Student: The target is a DUF721 domain-containing protein, with this sequence: MKRRYTSDKIDKVLQDATEEVSLLSAVKRYSDVYEAWLLSPLSQGLTESVEISFEGDDTILIICKSSVVWHRLNLSKESLRELFDETMREHGIKKIELKRV

The starting nanobody, numbered sequentially along its chain, is: QVQLVESGGGLVQAGDSLRLSCAASGRTNSRTVYGWFRQALGKEREFVAVISVRSGLTYYTDSVKGRFTISRDNAKNTVYLQMNSLKPEDTAVYYCARGIVSEDSQFPNPDDVDYWGQGTQVTVSS

Backbone model:
């Protein structure tokens, strides 16, 4: 009597491996973006006032904890794009959005 | 123990290129960064470029963007600064630097640098 893996078992193993790779990719993406933020002069004095997050697969979401911080960063949009340019290309990110909590 | 030894400085003419090297020792971790600062006579030490050990991410001060390139050879733990299209304004002592990146330490600020090299002179004549 032969034992055989069903097609469903093989697909499950492949799916589980794919999900783990996707999680590692998301962690690397966050780490790269947050590191870029910290290395820039724009983050000076703002590390406790800003949260870096993502919306979907293609948007860096910068969550500002006050209107003053939001406005300051909004006036610096070009600098934000330059700051994240290399990281955005590496991870397929297309947009940066500023939000206020 | 961390040691940083720069080499490659010298006297060049405007428009020339020069490559600085920084031989680094000591253990690194995922937060370690290396960079270059410079100090012209009578001025404060200013940030030039940084590279992350973890990611290879780089950042440059505006006055050198497009002309200078920082890189690192992981096997040799050597950091380079390729300086192209040099200008008399680039004349300075160049320092290799090591630090960390964290919420409490922002490397482009010289006060947050953990280790400095001895410096190498770059002089660009017109």
């Amino acid at each position: 009597m032969k034992r055989r893996y069903t097609s469903d078992k093989i697909d499950k193993v492949l799916q589980d491996a794919t999900e783990e790779v996707s999680l590692l990719s998301a962690v690397k993406r966050y780490s790269d973006v947050y590191e870029a933020w910290l290395l820039s002069p724009l983050s000076q004095g703002l590390t406790e006032s800003v949260e870096i997050s993502f919306e979907g697969d293609d948007t860096i979401l910068i969550i500002c904890k006050s209107s003053v911080v939001w406005h300051r960063l909004n006036l610096s949009k070009e600098s934000l794009r330059e700051l994240f340019d290399e990281t955005m290309r590496e991870h397929g990110i297309k947009k940066i959005e500023l939000k206020r909590v | 123990q961390v040691q940083l030894v720069e080499s490659g400085g010298g006297l060049v003419q405007a428009g020339d290129s020069l490559r600085l090297s920084c031989a680094a020792s000591g253990r690194t971790n995922s937060r370690t960064v290396y960079g270059w600062f410079r100090q012209a006579l009578g001025k404060e030490r200013e940030f030039v470029a940084v590279i992350s050990v973890r990611s290879g991410l780089t950042y440059y001060t505006d006055s050198v963007k497009g002309r200078f390139t920082i890189s690192r050879d992981n096997a040799k733990n050597t950091v380079y600064l390729q300086m192209n299209s040099l200008k008399p304004e680039d004349t300075a002592v160049y320092y290799c630097a090591r630090g960390i990146v964290s919420e409490d330490s922002q490397f482009p600020n010289p006060d947050d640098v953990d280790y400095w090299g001895q410096g190498t002179q770059v002089t660009v004549s017109s």

Tutor: Every structure and outcome here is a computed prediction, not a laboratory measurement.

Student: Does predicted binding get worse or better with L57M+V101A in the nanobody?

Tutor: Better, most likely. In CDR2, L57 rests against target A36 and E86, whereas M57 lies along target D32, E35, A36 and L39. In CDR3, the smaller A101 only grazes target L38 and L39, which valine packs against. Flexible methionine may fit the helical surface well, but neither substitution is tested alone here. This variant becomes the parent, the design that later substitutions build on.

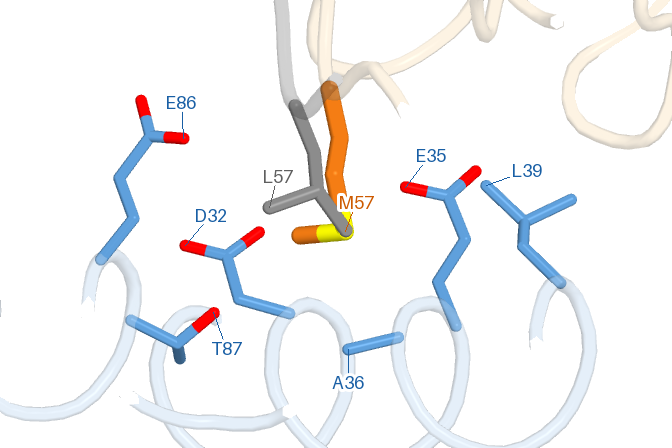
L57M near target D32, E35, A36, L39 and E86, with the old side chain gray, the new one orange and target residues blue. Throughout, dashed lines are the polar contacts of just the one model drawn; the text counts only contacts that most of the models share.

Student: Would M57I+G99I+Q106G+N109Y bind more weakly than the parent, or more strongly?

Tutor: Far more weakly, by prediction, with no reliable pose. In the parent, G99 makes no steady contact, and Q106 and N109 only brush the target. Branched isoleucine could disturb the packing at 57, or the other substitutions could reshape CDR3.

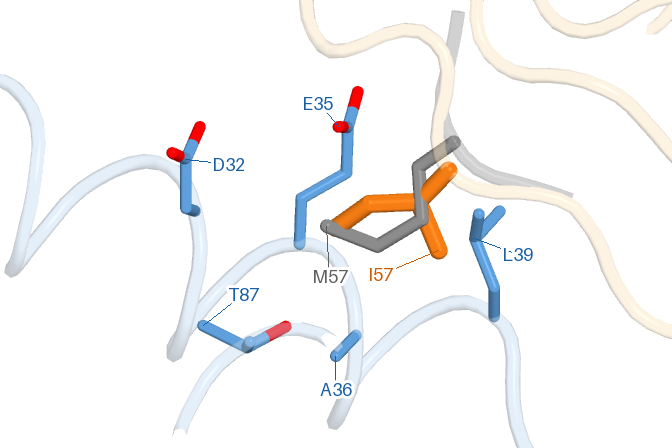
M57I overlaid on the parent's pose, beside target D32, E35, A36 and L39.

Student: Is S55T+Y59V+S102G+E103N a stronger binder than the parent?

Tutor: No, it is predicted to be much weaker, and its placement is uncertain. The parent's S55 and E103 hydrogen-bond to target E35 and Y34 respectively, and its Y59 leans on target P41. All are altered together, so the blame cannot be assigned.

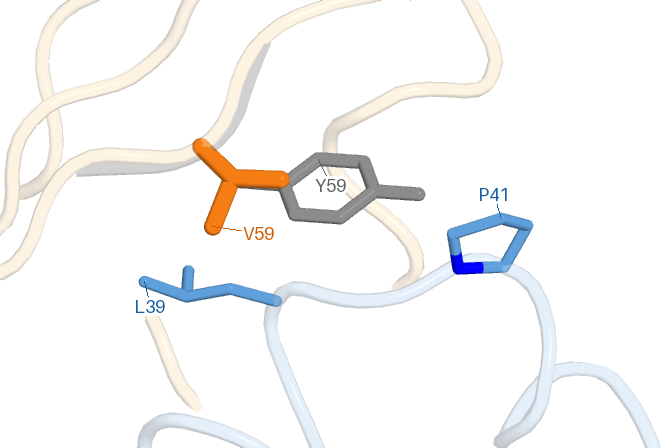
Y59V overlaid on the parent's pose, with target L39 and P41.

Student: Is the effect of V33A+V50I+S52V+Q106R on modelled affinity positive, negative or null?

Tutor: Strongly negative, with no dependable pose. Valine has no hydroxyl to keep the hydrogen bond from binder S52 to target E35, and the substitutions at 33 and 50 reshape the surface around target L39. Either could matter, as could the added charge at 106.

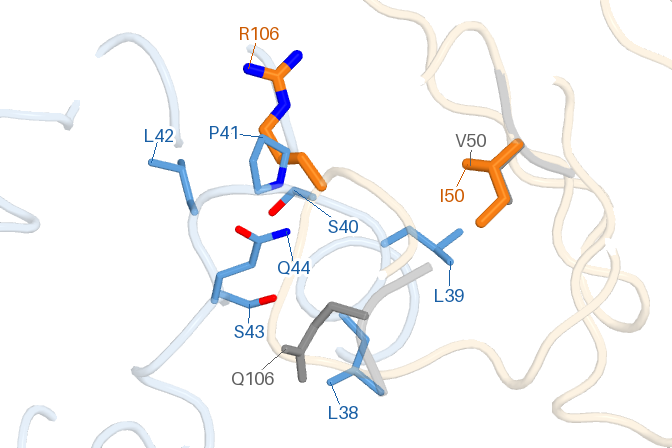
Q106R and V50I overlaid on the parent's pose, along target L38 to Q44.

Student: Is binding preserved, improved or reduced following E103R+Q106G?

Tutor: Preserved, in the prediction. Binder R103 loses glutamate's hydrogen bond to target Y34, but keeps the backbone bond to target T47 and adds packing against E48 next to it. Binder G106, like the glutamine, makes only light contact. Losses and gains may cancel, and the parent stays.

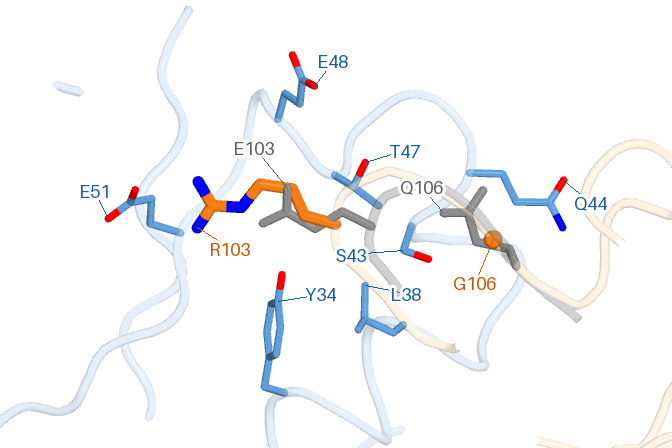
E103R and Q106G with target Y34, L38, Q44, T47 and E48.

Student: Should R54Q+M57F+Q106L+N109F be avoided?

Tutor: Yes, predicted binding drops sharply, and no convincing complex emerges. The parent's R54 forms salt bridges with target D32 and E35, which neutral glutamine cannot do. That is a plausible cause, though the new hydrophobic side chains may also fit poorly.

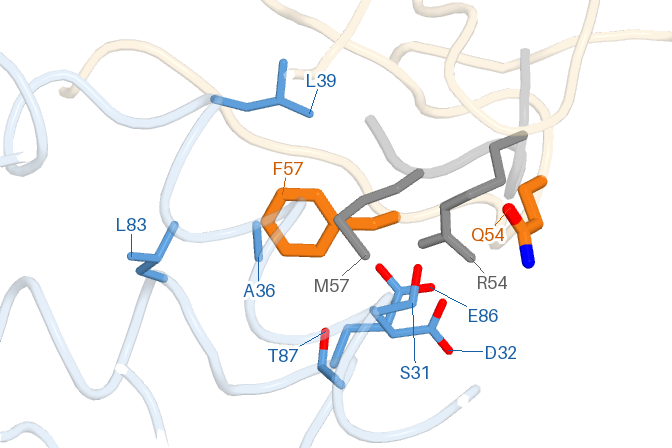
M57F and R54Q with target S31, D32, A36, L39 and E86.

Student: Does binding get worse or better with S102M+E103T?

Tutor: Much worse, the prediction suggests, with no settled pose. The parent's S102 skims target L38, while its E103 bonds to target Y34 and T47. The earlier R103 variant tolerates losing the Y34 bond, so methionine's bulk or threonine's branching may be the trouble here.

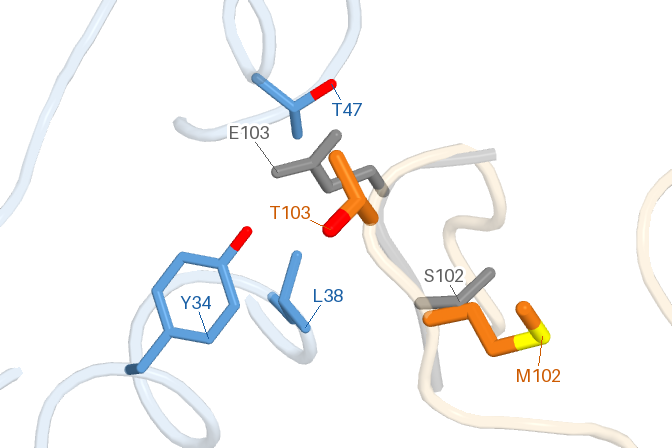
E103T and S102M overlaid on the parent's pose, near target Y34, L38 and T47.

Student: Would Y59I bind more weakly than the parent, or more strongly?

Tutor: It is expected to bind far more weakly, and this substitution alone leaves the pose unresolved. Binder Y59 sits against target P41. Aromatic rings pack well on proline, and the shorter, branched isoleucine probably cannot replace that flat face.

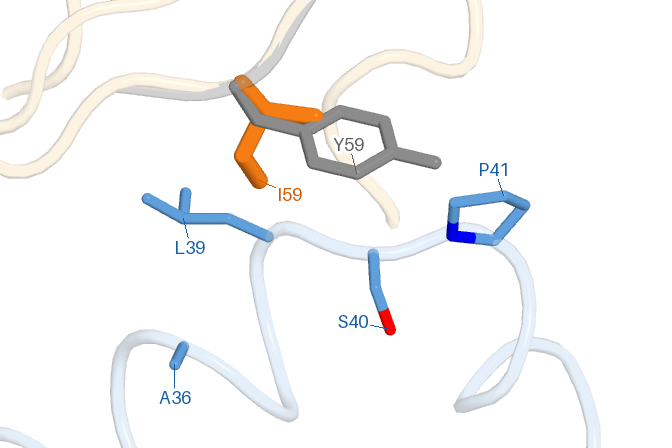
Y59I overlaid on the parent's pose, with target A36, L39, S40 and P41.

Student: Is Y59N+S102L a stronger binder than the parent?

Tutor: No, it is modelled as much weaker, without a trustworthy pose. Small, polar asparagine removes the ring that meets target P41. Given Y59I, that could suffice, although a larger residue at 102, near target L38, may contribute.

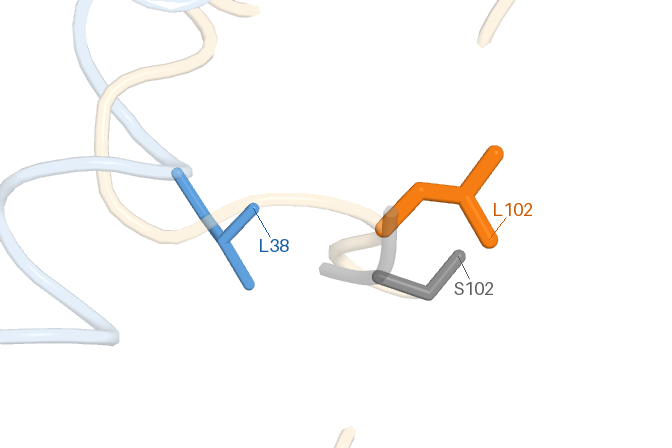
S102L overlaid on the parent's pose, beside target L38.

Student: Is the effect of V50L+R54K on predicted affinity positive, negative or null?

Tutor: Negative by a wide margin, with no clear binding arrangement. Lysine keeps the positive charge at binder position 54, but lacks the broad guanidinium group that probably helps arginine engage target D32, E35 and the S31 backbone at once. The longer leucine at 50 might also crowd target L39.

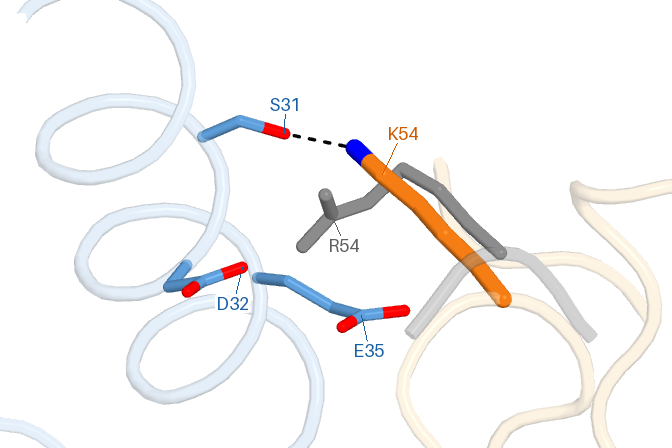
R54K with target S31, D32 and E35.

Student: Is binding preserved, improved or reduced following S52L+Y59W?

Tutor: Greatly reduced, by prediction, and the binder cannot be placed reliably. Leucine cannot make serine's hydrogen bond to target E35. Tryptophan is still aromatic but may be too large beside target P41; this pair cannot settle that.

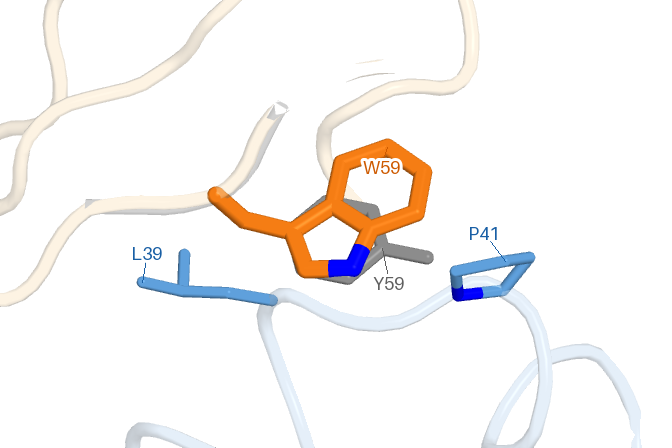
Y59W overlaid on the parent's pose, with target L39 and P41.

Student: Should V33I+Y59H+P108G+N109Q be avoided?

Tutor: Yes, computed binding falls steeply, and the pose is in doubt. Histidine offers target P41 a smaller, more polar ring than tyrosine. Glycine removes the proline that rests on target L39 and may loosen CDR3. The other two positions make only glancing contacts in the parent, but cannot be ruled out.

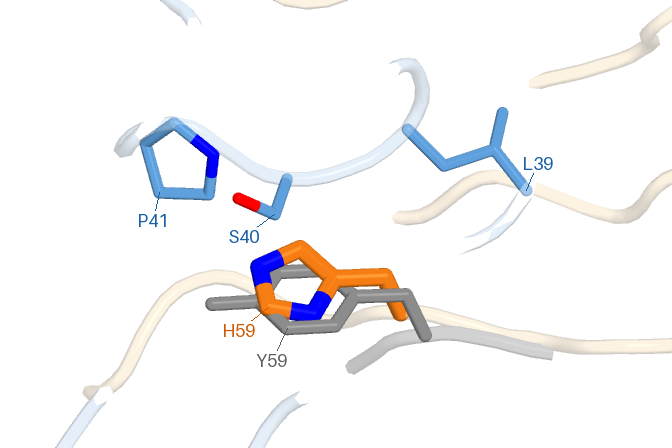
Y59H with target L39, S40 and P41.

Student: Does predicted binding get worse or better with P108Q?

Tutor: Better, most likely. Binder P108 packs against target L39, while Q108 hydrogen-bonds to that residue's backbone and touches target P41. Unlike proline, glutamine can donate a hydrogen bond, which may suit the backbone exposed where the target helix ends. This variant becomes the parent.

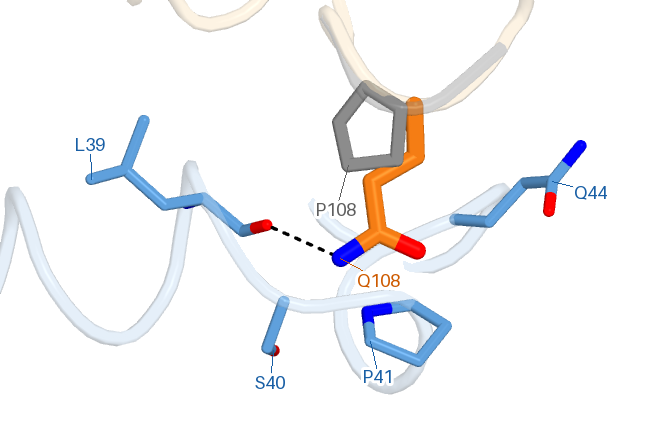
P108Q with target L39, S40, P41 and Q44.

Student: Would M57L bind more weakly than the parent, or more strongly?

Tutor: Probably neither; they are predicted to be roughly equal. Restoring leucine keeps contact with target D32 and A36, and trades E35 and L39 for E86 and T87. The two hydrophobic side chains seem about interchangeable in this setting, and the parent keeps methionine.

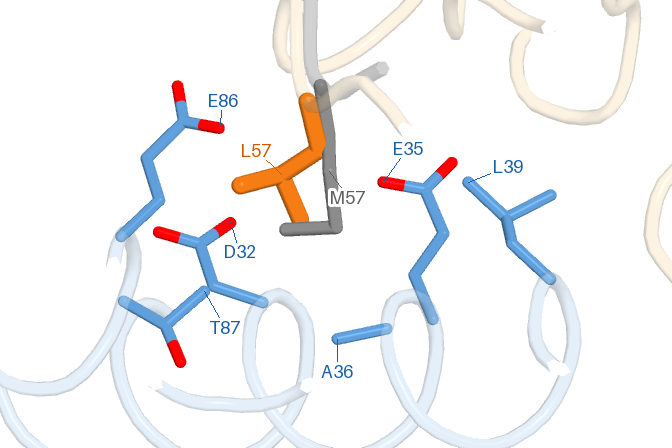
M57L among target D32, E35, A36, L39, E86 and T87.

Student: Is M57L+A101V+Q106L+D112N a stronger binder than the parent?

Tutor: Yes, it is predicted to be far stronger. Binder V101 packs against target E35 and L38, where alanine makes only faint contacts, and binder E103 now reaches L38 too. Binder L106 gives up glutamine's hydrogen bond to target S43 and contact with Q44 to lie against target P41. Position 112 has no steady contact before or after, so contacts do not explain any role it has. Since M57L alone is neutral, the gain probably comes from CDR3, perhaps through added nonpolar packing. All four substitutions pass into the new parent.

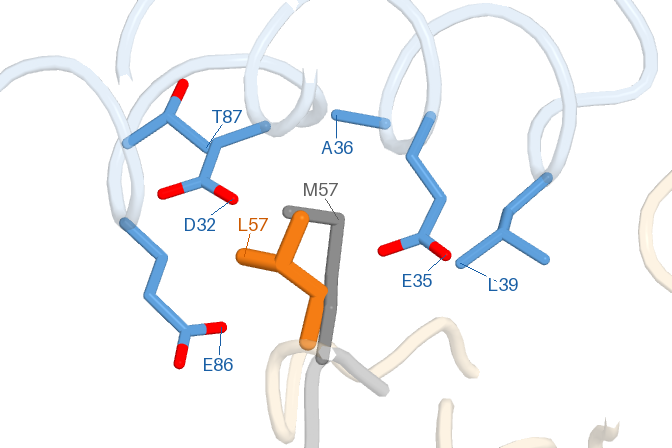
M57L in the combined variant, with target D32, E35, A36, L39, E86 and T87.

Student: Is the effect of L57N+L106F on affinity positive, negative or null?

Tutor: Positive, in the prediction. Binder N57 exchanges leucine's packing for hydrogen bonds to target E35 and the backbone of D32, and an amide plausibly suits this acidic patch. The larger F106 spreads across target S40, P41 and Q44, while binder V101 gains contact with target L39. Either substitution could be responsible, and both are carried into the parent.

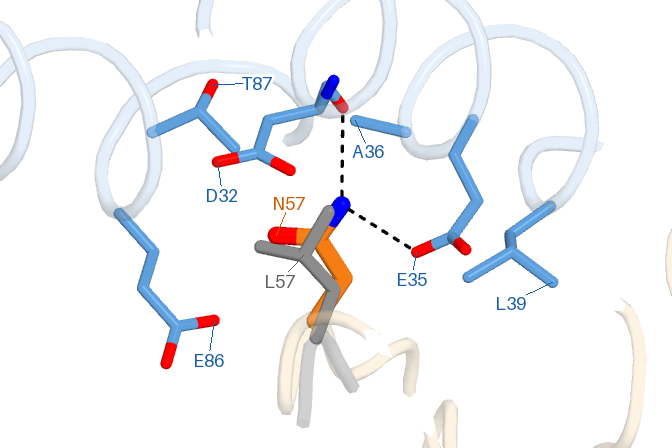
L57N near target D32, E35, A36, L39, E86 and T87.

Student: Is binding preserved, improved or reduced following N57S+Y59A?

Tutor: It is expected to be heavily reduced. The shorter S57 loses both of asparagine's hydrogen bonds and merely skims target E35 and L39. Binder A59 still meets target L39, but loses tyrosine's contacts with S40 and P41. Both losses probably matter, though they are not separated here.

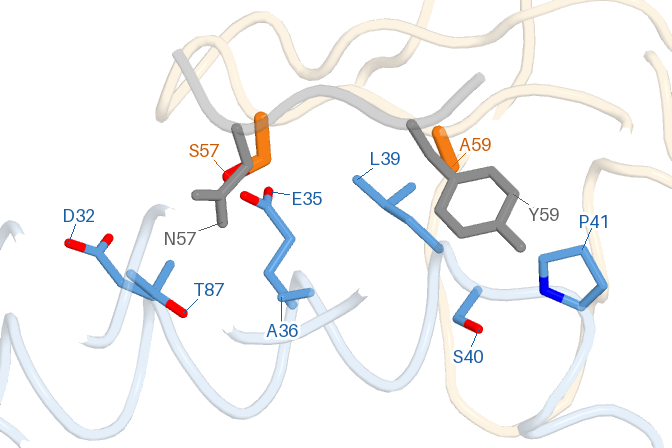
N57S and Y59A with target D32, E35, L39, S40 and P41.

Student: Should G56R+E103I be avoided?

Tutor: Yes, modelled binding is far poorer, with no credible pose. The parent's E103 hydrogen-bonds to target Y34 and lies against Y34 and L38; isoleucine cannot make that bond, and its branching may fit badly. Binder G56 has no steady contact, but replacing glycine with bulky arginine could distort CDR2. The parent stays.

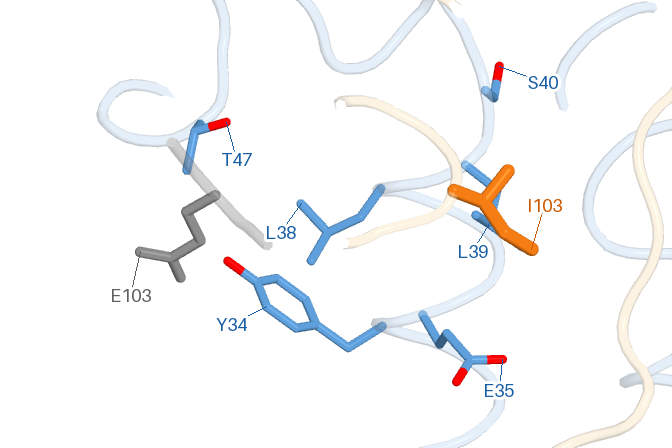
E103I overlaid on the parent's pose, near target Y34, E35, L38 and T47.

Student: Which design is best overall?

Tutor: The variant from L57N+L106F, which differs from the start by L57N+Q106F+P108Q+D112N. It is predicted to bind far better than the start, with a confidently modelled interface. Its sequence is: QVQLVESGGGLVQAGDSLRLSCAASGRTNSRTVYGWFRQALGKEREFVAVISVRSGNTYYTDSVKGRFTISRDNAKNTVYLQMNSLKPEDTAVYYCARGIVSEDSFFQNPDNVDYWGQGTQVTVSS

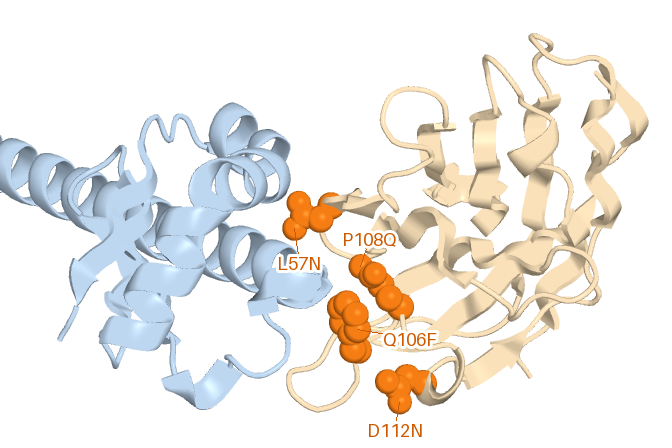
The final complex, with the target pale blue, the binder pale orange and the side chains that differ from the start as orange spheres.

Student: What does this target want from a binder?

Tutor: The predictions favor hydrogen-bond donors and a positive charge facing target D32 and E35: serines at binder positions 52 and 55, arginine at 54 and asparagine at 57. Framework K65 adds a salt bridge to target E82. Around target L38, L39 and P41, they favor compact valines at binder 50 and 101, tyrosine at 59, and a large hydrophobic residue such as phenylalanine at 106. Glutamine at 108 bonds to the target backbone, and 103 appears to suit a long polar side chain, glutamate or arguably arginine.

They argue against replacing binder Y59, since every variant that does so fares far worse. With less certainty, because these substitutions come in combinations, they also disfavor replacing R54, putting hydrophobic residues at 52, enlarging 50 or 102, and placing short or branched side chains at 103.